The starting design was a helical minibinder of 94 residues, and the predictions gave it no settled position on its target, a putative transcriptional regulator. None of the binders described here was made or assayed, so all structures and effects on binding are computed.

Target sequence: MENREENLVKKTCRELGITQKELAKKIGVPNGTVNRWASTDDIPKMTVLALKLLMENRELKTGIEYITKGFSIFSKHQQKATV

Starting binder sequence: MSFLEKIDELIDAAKEAEDEMKTQEEADKEMKDFANLLFNVVEDNLEKMSEKEQKEMIKLLIKRAKKSGISDRHVKIIEKDLFKRARELLKARS

Modelled complex:
């Protein structure tokens, strides 16, 4: 049957500007595994969430160095709250 | 939805995977794979942080993993892997 939505692996590769081989290296799995996910859309739950985070973090990085500053502020907040 | 809330979703999925593994050996491997995924997700952020900020971010991630219910054994495995990889990032700068 057709895929109404783009496969998450293919979407991730397109948005990050990398190949499936490069994605496999980035997330630490064999190339064949990523290729299989791209063709079957049977992607482990943790991998789905990690791919979504990679794409979201890329959006934050391109628009803002603010994610790094936000983490610094948040981290300082946690230090005071938890000491 | 904030970036940290999405990281919590990934951590919760790791907790589910921890519960689903049939052997301790499988759970340990799954948690090492999770640590690798978690690091790769935040690697670009860590690259922009000082060593002090990296340690604080890692401790925050570990605190969230504990709150999600990941066992102390696996929290330690994840923590060791994250600190090791963060040190590698620092060395790559030099």
């Amino acid at each position: 049957m057709e895929n109404r939505e783009e496969n998450l692996v293919k979407k991730t590769c397109r948005e990050l500007g990398i190949t499936q081989k490069e994605l496999a290296k980035k997330i630490g799995v064999p190339n064949g595994t990523v290729n299989r996910w791209a063709s079957t859309d049977d992607i482990p739950k943790m991998t789905v969430l990690a791919l979504k985070l990679l794409m979201e973090n890329r959006e934050l990085k391109t628009g803002i160095e603010y994610i790094t500053k936000g983490f610094s502020i948040f981290s300082k907040h946690q230090q005071k709250a938890t000491v | 939805m904030s970036f940290l809330e999405k990281i919590d979703e990934l951590i919760d999925a790791a907790k589910e995977a921890e519960d689903e593994m049939k052997t301790q050996e499988e759970a340990d491997k799954e948690m090492k794979d999770f640590a690798n995924l978690l690091f790769n997700v935040v690697e670009d952020n860590l690259e922009k942080m000082s060593e002090k900020e990296q340690k604080e971010m890692i401790k925050l991630l570990i605190k969230r993993a504990k709150k999600s219910g990941i066992s102390d054994r696996h929290v330690k495995i994840i923590e060791k892997d994250l600190f090791k990889r963060a040190r590698e990032l620092l060395k790559a700068r030099s």

The first mutant, E30Q with N36Q, was predicted to bind worse than the starting design. Both edits lay in the binder's second helix, where one removed a negative charge and the other lengthened an amide side chain. Neither design could be placed reliably on the target, so no contact explained the loss.

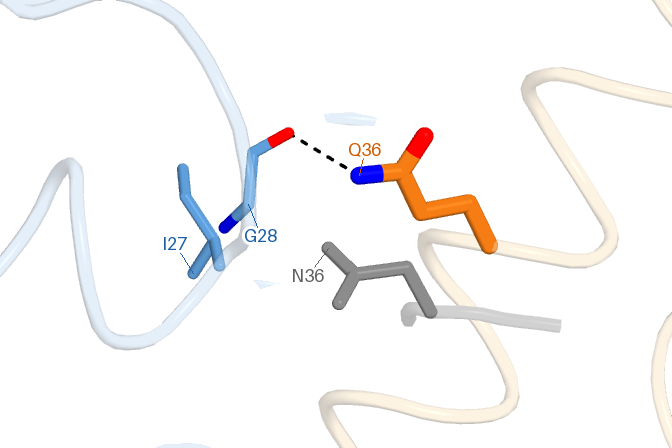
The N36Q edit near target I27 and G28, with the old side chain in gray, the new one in orange and target residues in blue. These views use one predicted model apiece and draw its polar contacts as dashes; some don't hold up in repeat predictions, and the text doesn't count them.

E30A, tried alone, was also predicted to impair binding. It cut the same glutamate back to a methyl group, and the binder's position remained uncertain.

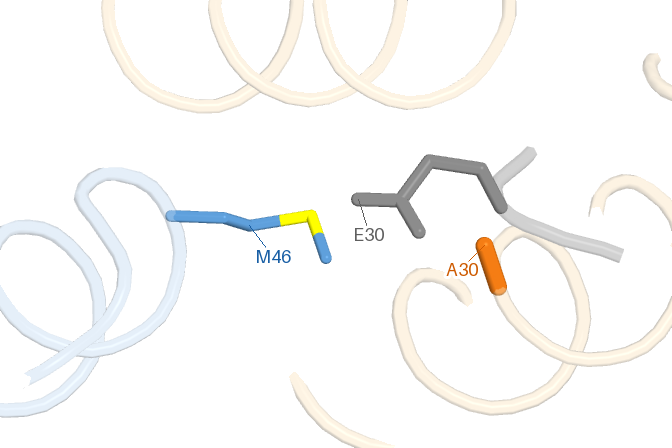
The E30A edit beside target M46.

Pairing F3T with L10M in the first helix gave what was expected to be a weaker binder. An aromatic ring became a small polar group and a branched side chain became a flexible one, again without a dependable pose to interpret.

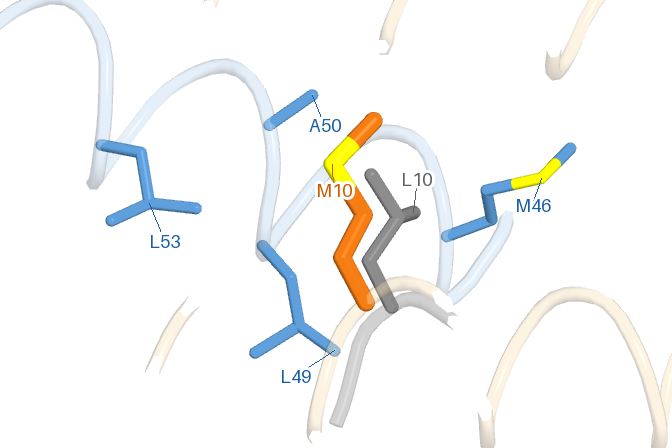
The L10M edit with target M46, L49, A50 and L53.

The mutant carrying N40D and E43H was predicted to bind worse. These edits in effect moved a negative charge one turn along the second helix, and the binder still found no definite site.

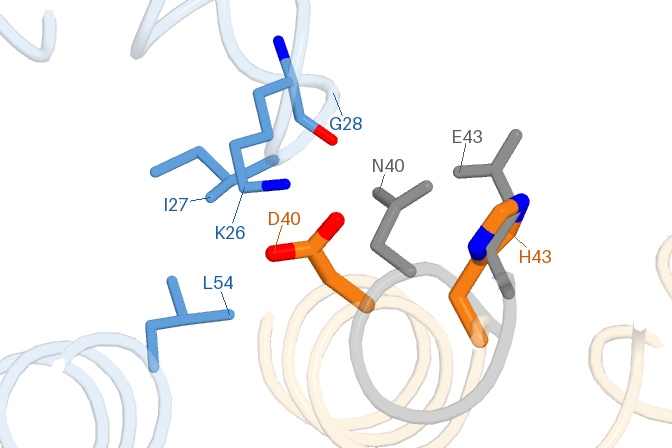
The N40D and E43H edits with target K26, I27, G28 and L54.

K84R, in the fourth helix, left predicted binding about the same. The exchange preserved the positive charge and did not settle the pose, so the starting design remained the running best.

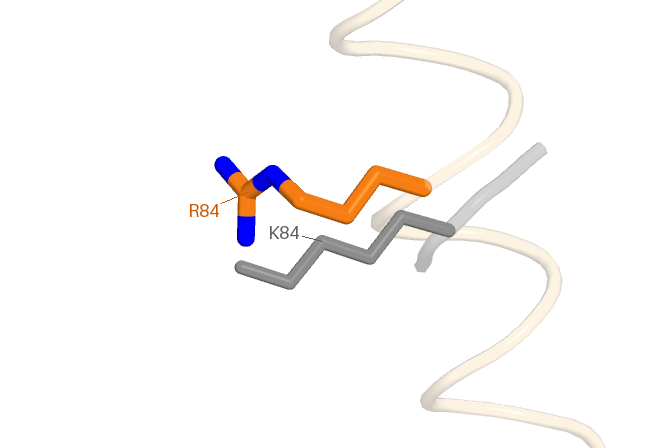
The K84R edit, with no target residue near enough to be drawn.

A17S and D33L together were predicted to improve binding greatly. The binder now took a defined position, with its first two helices against the target. In the second helix, L33 rested on target V29 and M46, while S17 in the first only grazed that methionine. Burying an aspartate against such nonpolar side chains would be costly, whereas leucine suits them, so D33L was the likelier cause, although neither edit was tried alone. This mutant became the running best.

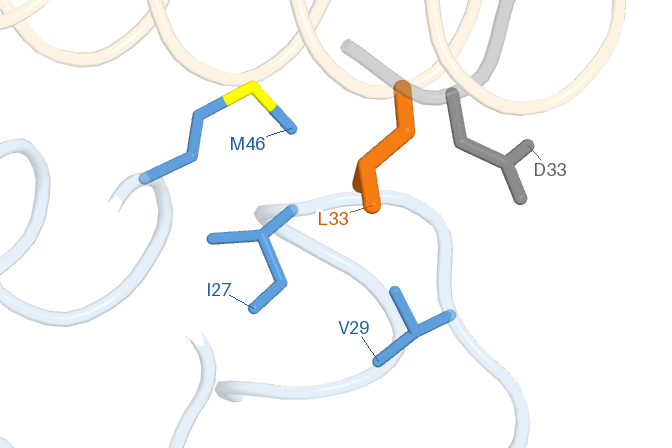
The D33L edit with target I27, V29 and M46.

Adding E18M, N40A and K48A gave a mutant that was predicted to bind better still. In the second helix, N40 had hydrogen-bonded to target K26, including its backbone. Alanine gave up that bonding but lay against both K26 and I27 of the target, and nearby binder N36 gained a hydrogen bond to the backbone of target G28, in a loop. K48A removed a contact with target I64, and position 18 in the first helix had no lasting contact before or after. Binder E30 and E56 also drew away from target M46 and F71, respectively. A closer fit at the loop may have outweighed these losses, but the credit could not be divided. All three edits were carried forward.

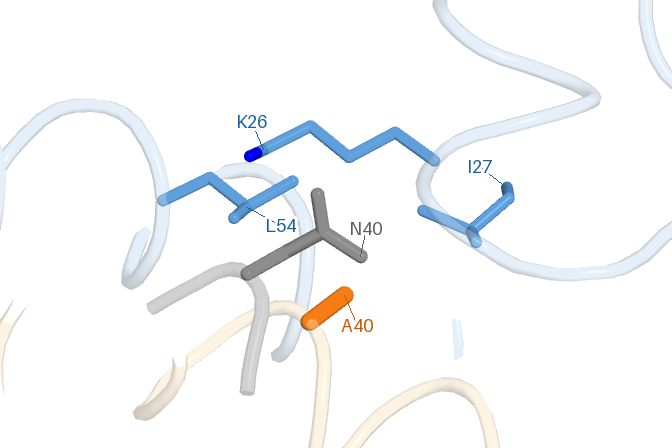
The N40A edit with target K26, I27 and L54.

E30G, N45R and A48K, all in the second helix, were together predicted to impair binding. Position 30 still only brushed target M46, and R45 hydrogen-bonded to target N57 as the asparagine had. The restored K48, however, sat close to the like charge of target K61. Binder L37 gained contact with target T47, but binder E43 lost its salt bridge to target K26, and the first helix lost contacts with target L53 and N57. Charge repulsion and the tendency of glycine to loosen a helix were both plausible causes.

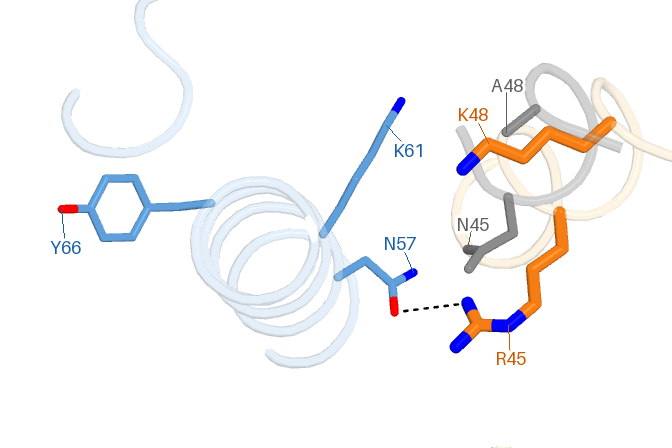
The N45R and A48K edits with target N57, K61 and Y66.

N45R by itself was predicted to improve binding. The hydrogen bond to target N57 persisted, binder E30 settled against target M46, and binder L37 reached target T47. In exchange, binder F3 left target N57 and binder L10 left target A50 and L53. The longer side chain may have kept its polar partner while letting the second helix seat more favorably. The result also pointed to E30G, A48K or both as the liability in the previous mutant. N45R joined the running best.

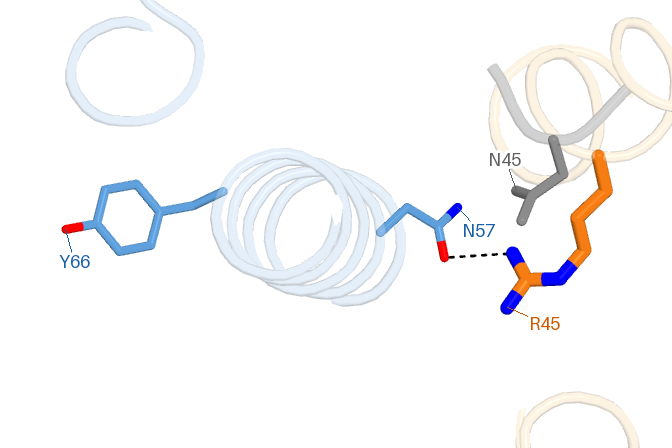
The N45R edit with target N57 and Y66.

The A13D mutant was expected to be a weaker binder. In the first helix, A13 had fitted against target K45 and M46. Aspartate kept those contacts and added a salt bridge to the lysine, while binder F3 lost its hold on target L53. The new ion pair probably did not repay the cost of stripping water from a carboxylate beside the methionine.

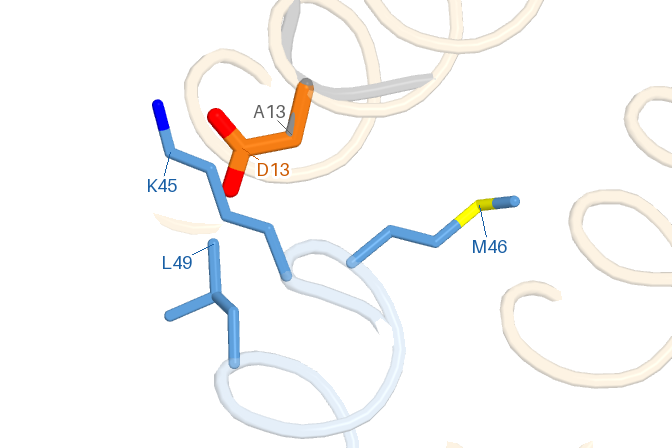
The A13D edit with target K45, M46 and L49, the old binder laid onto the new pose.

With E30V and V41Y, the binder was predicted to bind far worse. V41, in the second helix, had nestled among target A50, L53 and L54. Tyrosine kept the backbone hydrogen bond to target N57 and lay against target L53 and N57, but no longer met the rest of that hydrophobic patch. V30 made only glancing contact with target M46, and the first helix's contacts shifted, with binder L10 moving from target M46 to L49 and A50. The ring was probably too large for the space valine had filled, though E30V may have shared the blame.

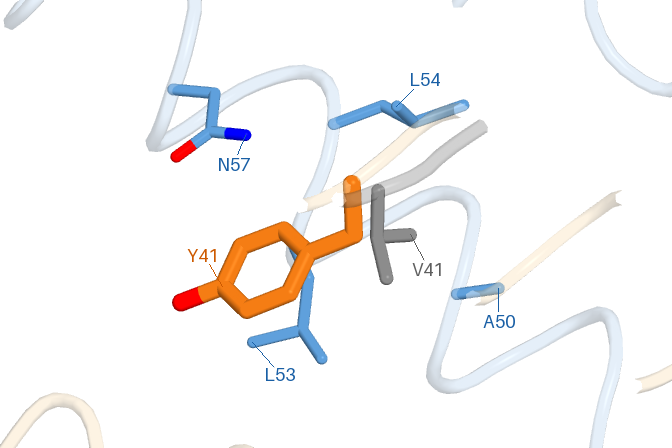
The V41Y edit with target A50, L53, L54 and N57.

L10H and E16D in the first helix were predicted to impair binding. Histidine retained the leucine's contact with target M46, hydrogen-bonded to its backbone and reached target A50, and binder A14 also closed on the methionine. The shorter D16 lost a faint contact with target K45. The added contacts did not account for the outcome, although a polar ring may have been a poor substitute for leucine on so nonpolar a surface.

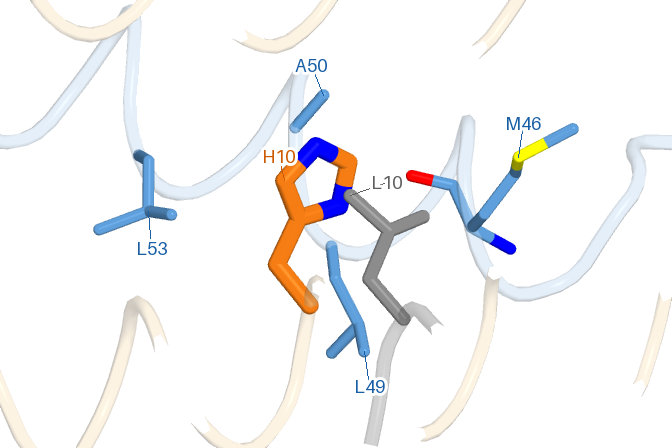
The L10H edit with target M46, L49, A50 and L53.

Combining K6R, M21A and K63S made no clear difference to predicted binding. In the first helix, K6 had lain along target L53 and E56 and formed a salt bridge with the glutamate. Arginine preserved that bridge and the leucine contact. Binder positions 21, in a loop, and 63, in the third helix, did not steadily engage the target in either form. The running best was retained.

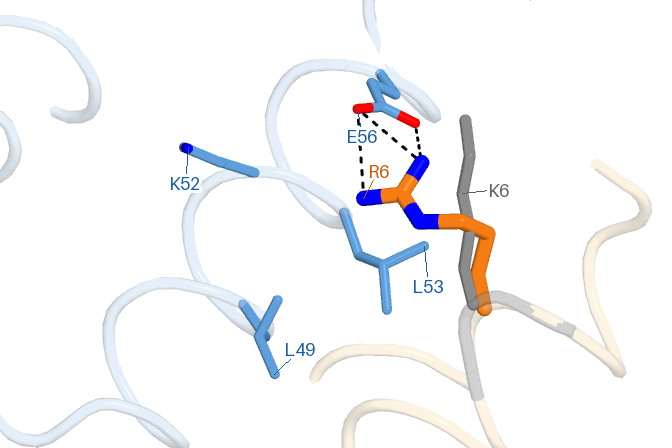
The K6R edit with target L49, K52, L53 and E56.

K6R with V42T was likewise predicted to bind about as well as the running best. Arginine again paired with target E56, suggesting that either long, positive side chain could serve. Unlike its neighbor V41, binder position 42 made no regular contact with the target, which may explain why a hydroxyl was tolerated there. Neither edit was kept.

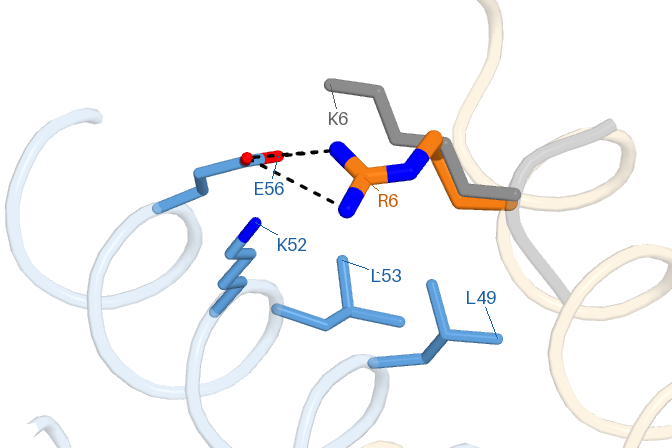
Target L49, K52, L53 and E56 around the K6R edit.

L37F left expected binding essentially unchanged. From the second helix, L37 had touched target I27, M46, T47 and A50. Phenylalanine kept them all and extended to target V29, while binder L10 and F34 gained contacts too. This hydrophobic site seemed to have room for a ring without rewarding it, and leucine stayed.

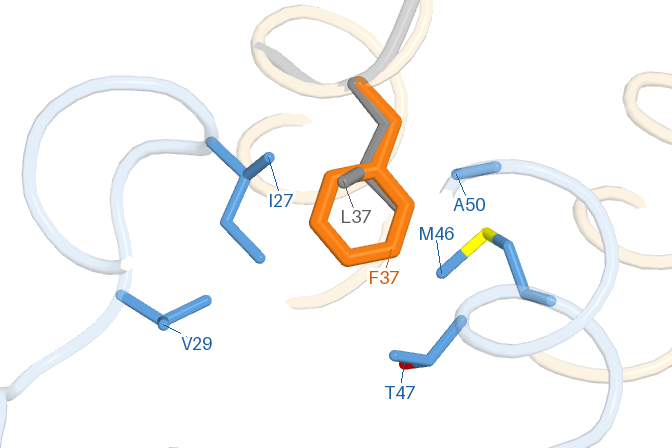
The L37F edit with target I27, V29, M46, T47 and A50, the old binder laid onto the new pose.

The first-helix mutant carrying K6R, I7M and A14I was expected to be a much weaker binder. R6 kept the salt bridge, and position 7 only skimmed target L53 before and after. I14 pressed on target M46, which alanine had scarcely reached, and binder L37 lost contact with target T47. Since K6R had been tolerated in other mutants, suspicion fell on its companions. A bulky, branched residue at position 14 may have crowded the methionine, or M7 may have disturbed the binder's own packing.

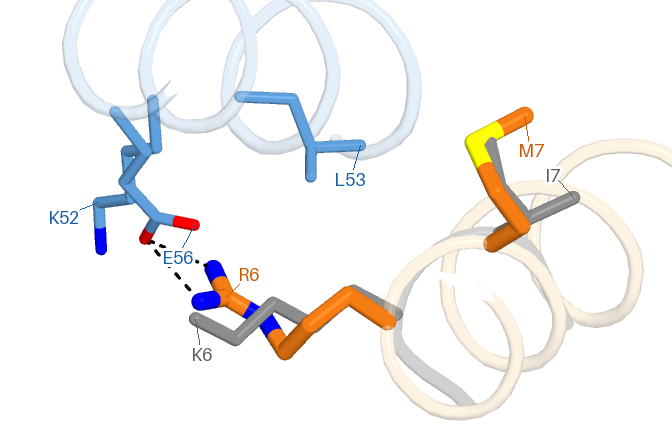
The K6R and I7M edits with target K52, L53 and E56.

K6R, E9R and R45V together were predicted to impair binding. R6 behaved as before, and R9 in the first helix made fuller contact with target L49 than glutamate had. V45, however, lost the hydrogen bond to target N57 and had no steady partner, and binder F3 parted from target L53. Asparagine and arginine had both supplied that bond, so its loss was a reasonable explanation, though R45V was not tried alone.

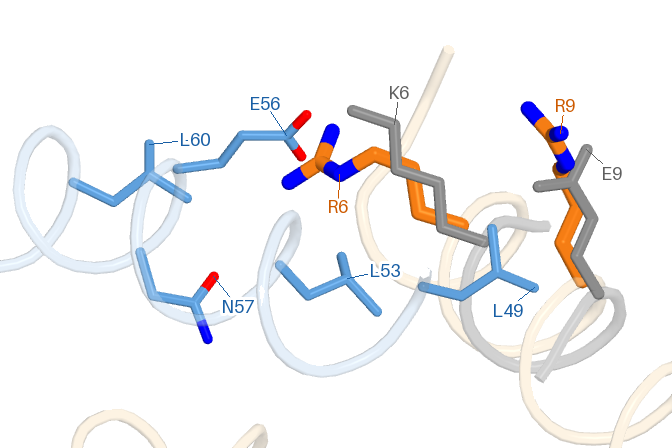
The K6R and E9R edits with target L49, L53, E56, N57 and L60.

A mutant with A13R and N36M was predicted to bind worse. R13 kept the alanine's contacts and added target L49, but brought a positive charge near target K45. M36 lay against target I27 and G28 without the asparagine's hydrogen bond to the loop backbone. Either the charge at position 13 or the missing bond could have outweighed the extra packing.

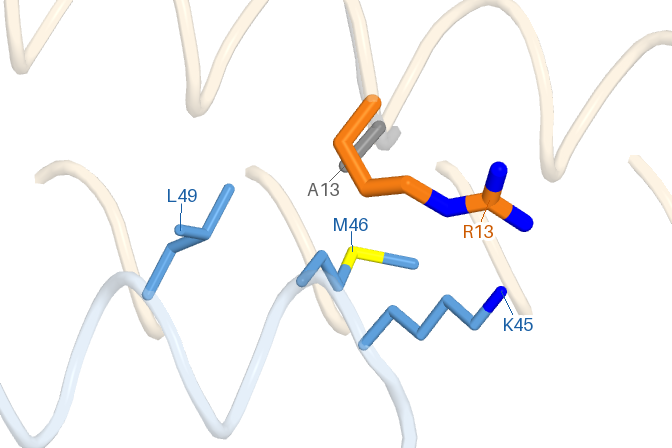
The A13R edit with target K45, M46 and L49.

The best design overall was therefore the one carrying A17S, E18M, D33L, N40A, N45R and K48A. It was predicted to bind far better than the starting design, and its interface was modelled with confidence.

Final binder sequence: MSFLEKIDELIDAAKESMDEMKTQEEADKEMKLFANLLFAVVEDRLEAMSEKEQKEMIKLLIKRAKKSGISDRHVKIIEKDLFKRARELLKARS

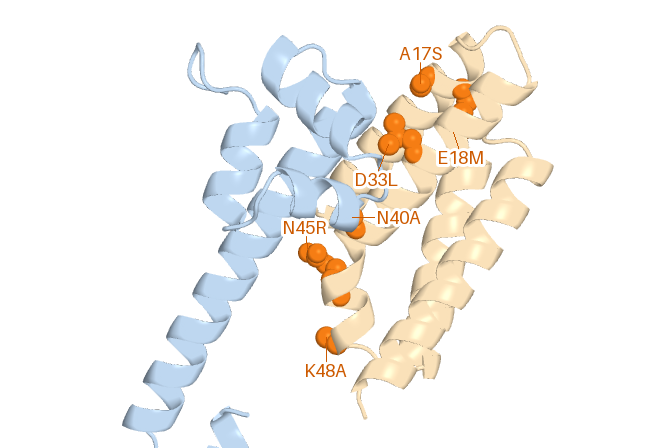
The whole final complex, with the target in pale blue, the binder in pale orange and side chains that differ from the start as orange spheres.

For this target, the predictions favored a pair of helices covering the nonpolar surface that ran from target I27 and M46 to L53 and L54. The binder's second helix supplied leucine at 33, leucine or phenylalanine at 37, a small alanine at 40 and a compact valine at 41. Its first helix set F3 against target L53, and L10 and A13 against target M46, which binder E30 also flanked. Around this patch, the favored polar groups each had a partner: lysine or arginine at binder position 6 for target E56, asparagine at 36 for the backbone of target G28, and arginine at 45 for target N57.

The changes to avoid, several of them inferred from combined edits, were charged or polar side chains at binder positions 10, 13 and 33, added bulk at 14 and 41, glycine at 30, a positive charge at 48, and loss of the hydrogen bonds from 36 and 45. An extra salt bridge or hydrogen bond near target M46 did not by itself bring better predicted binding, and well-fitted nonpolar side chains were generally preferred there.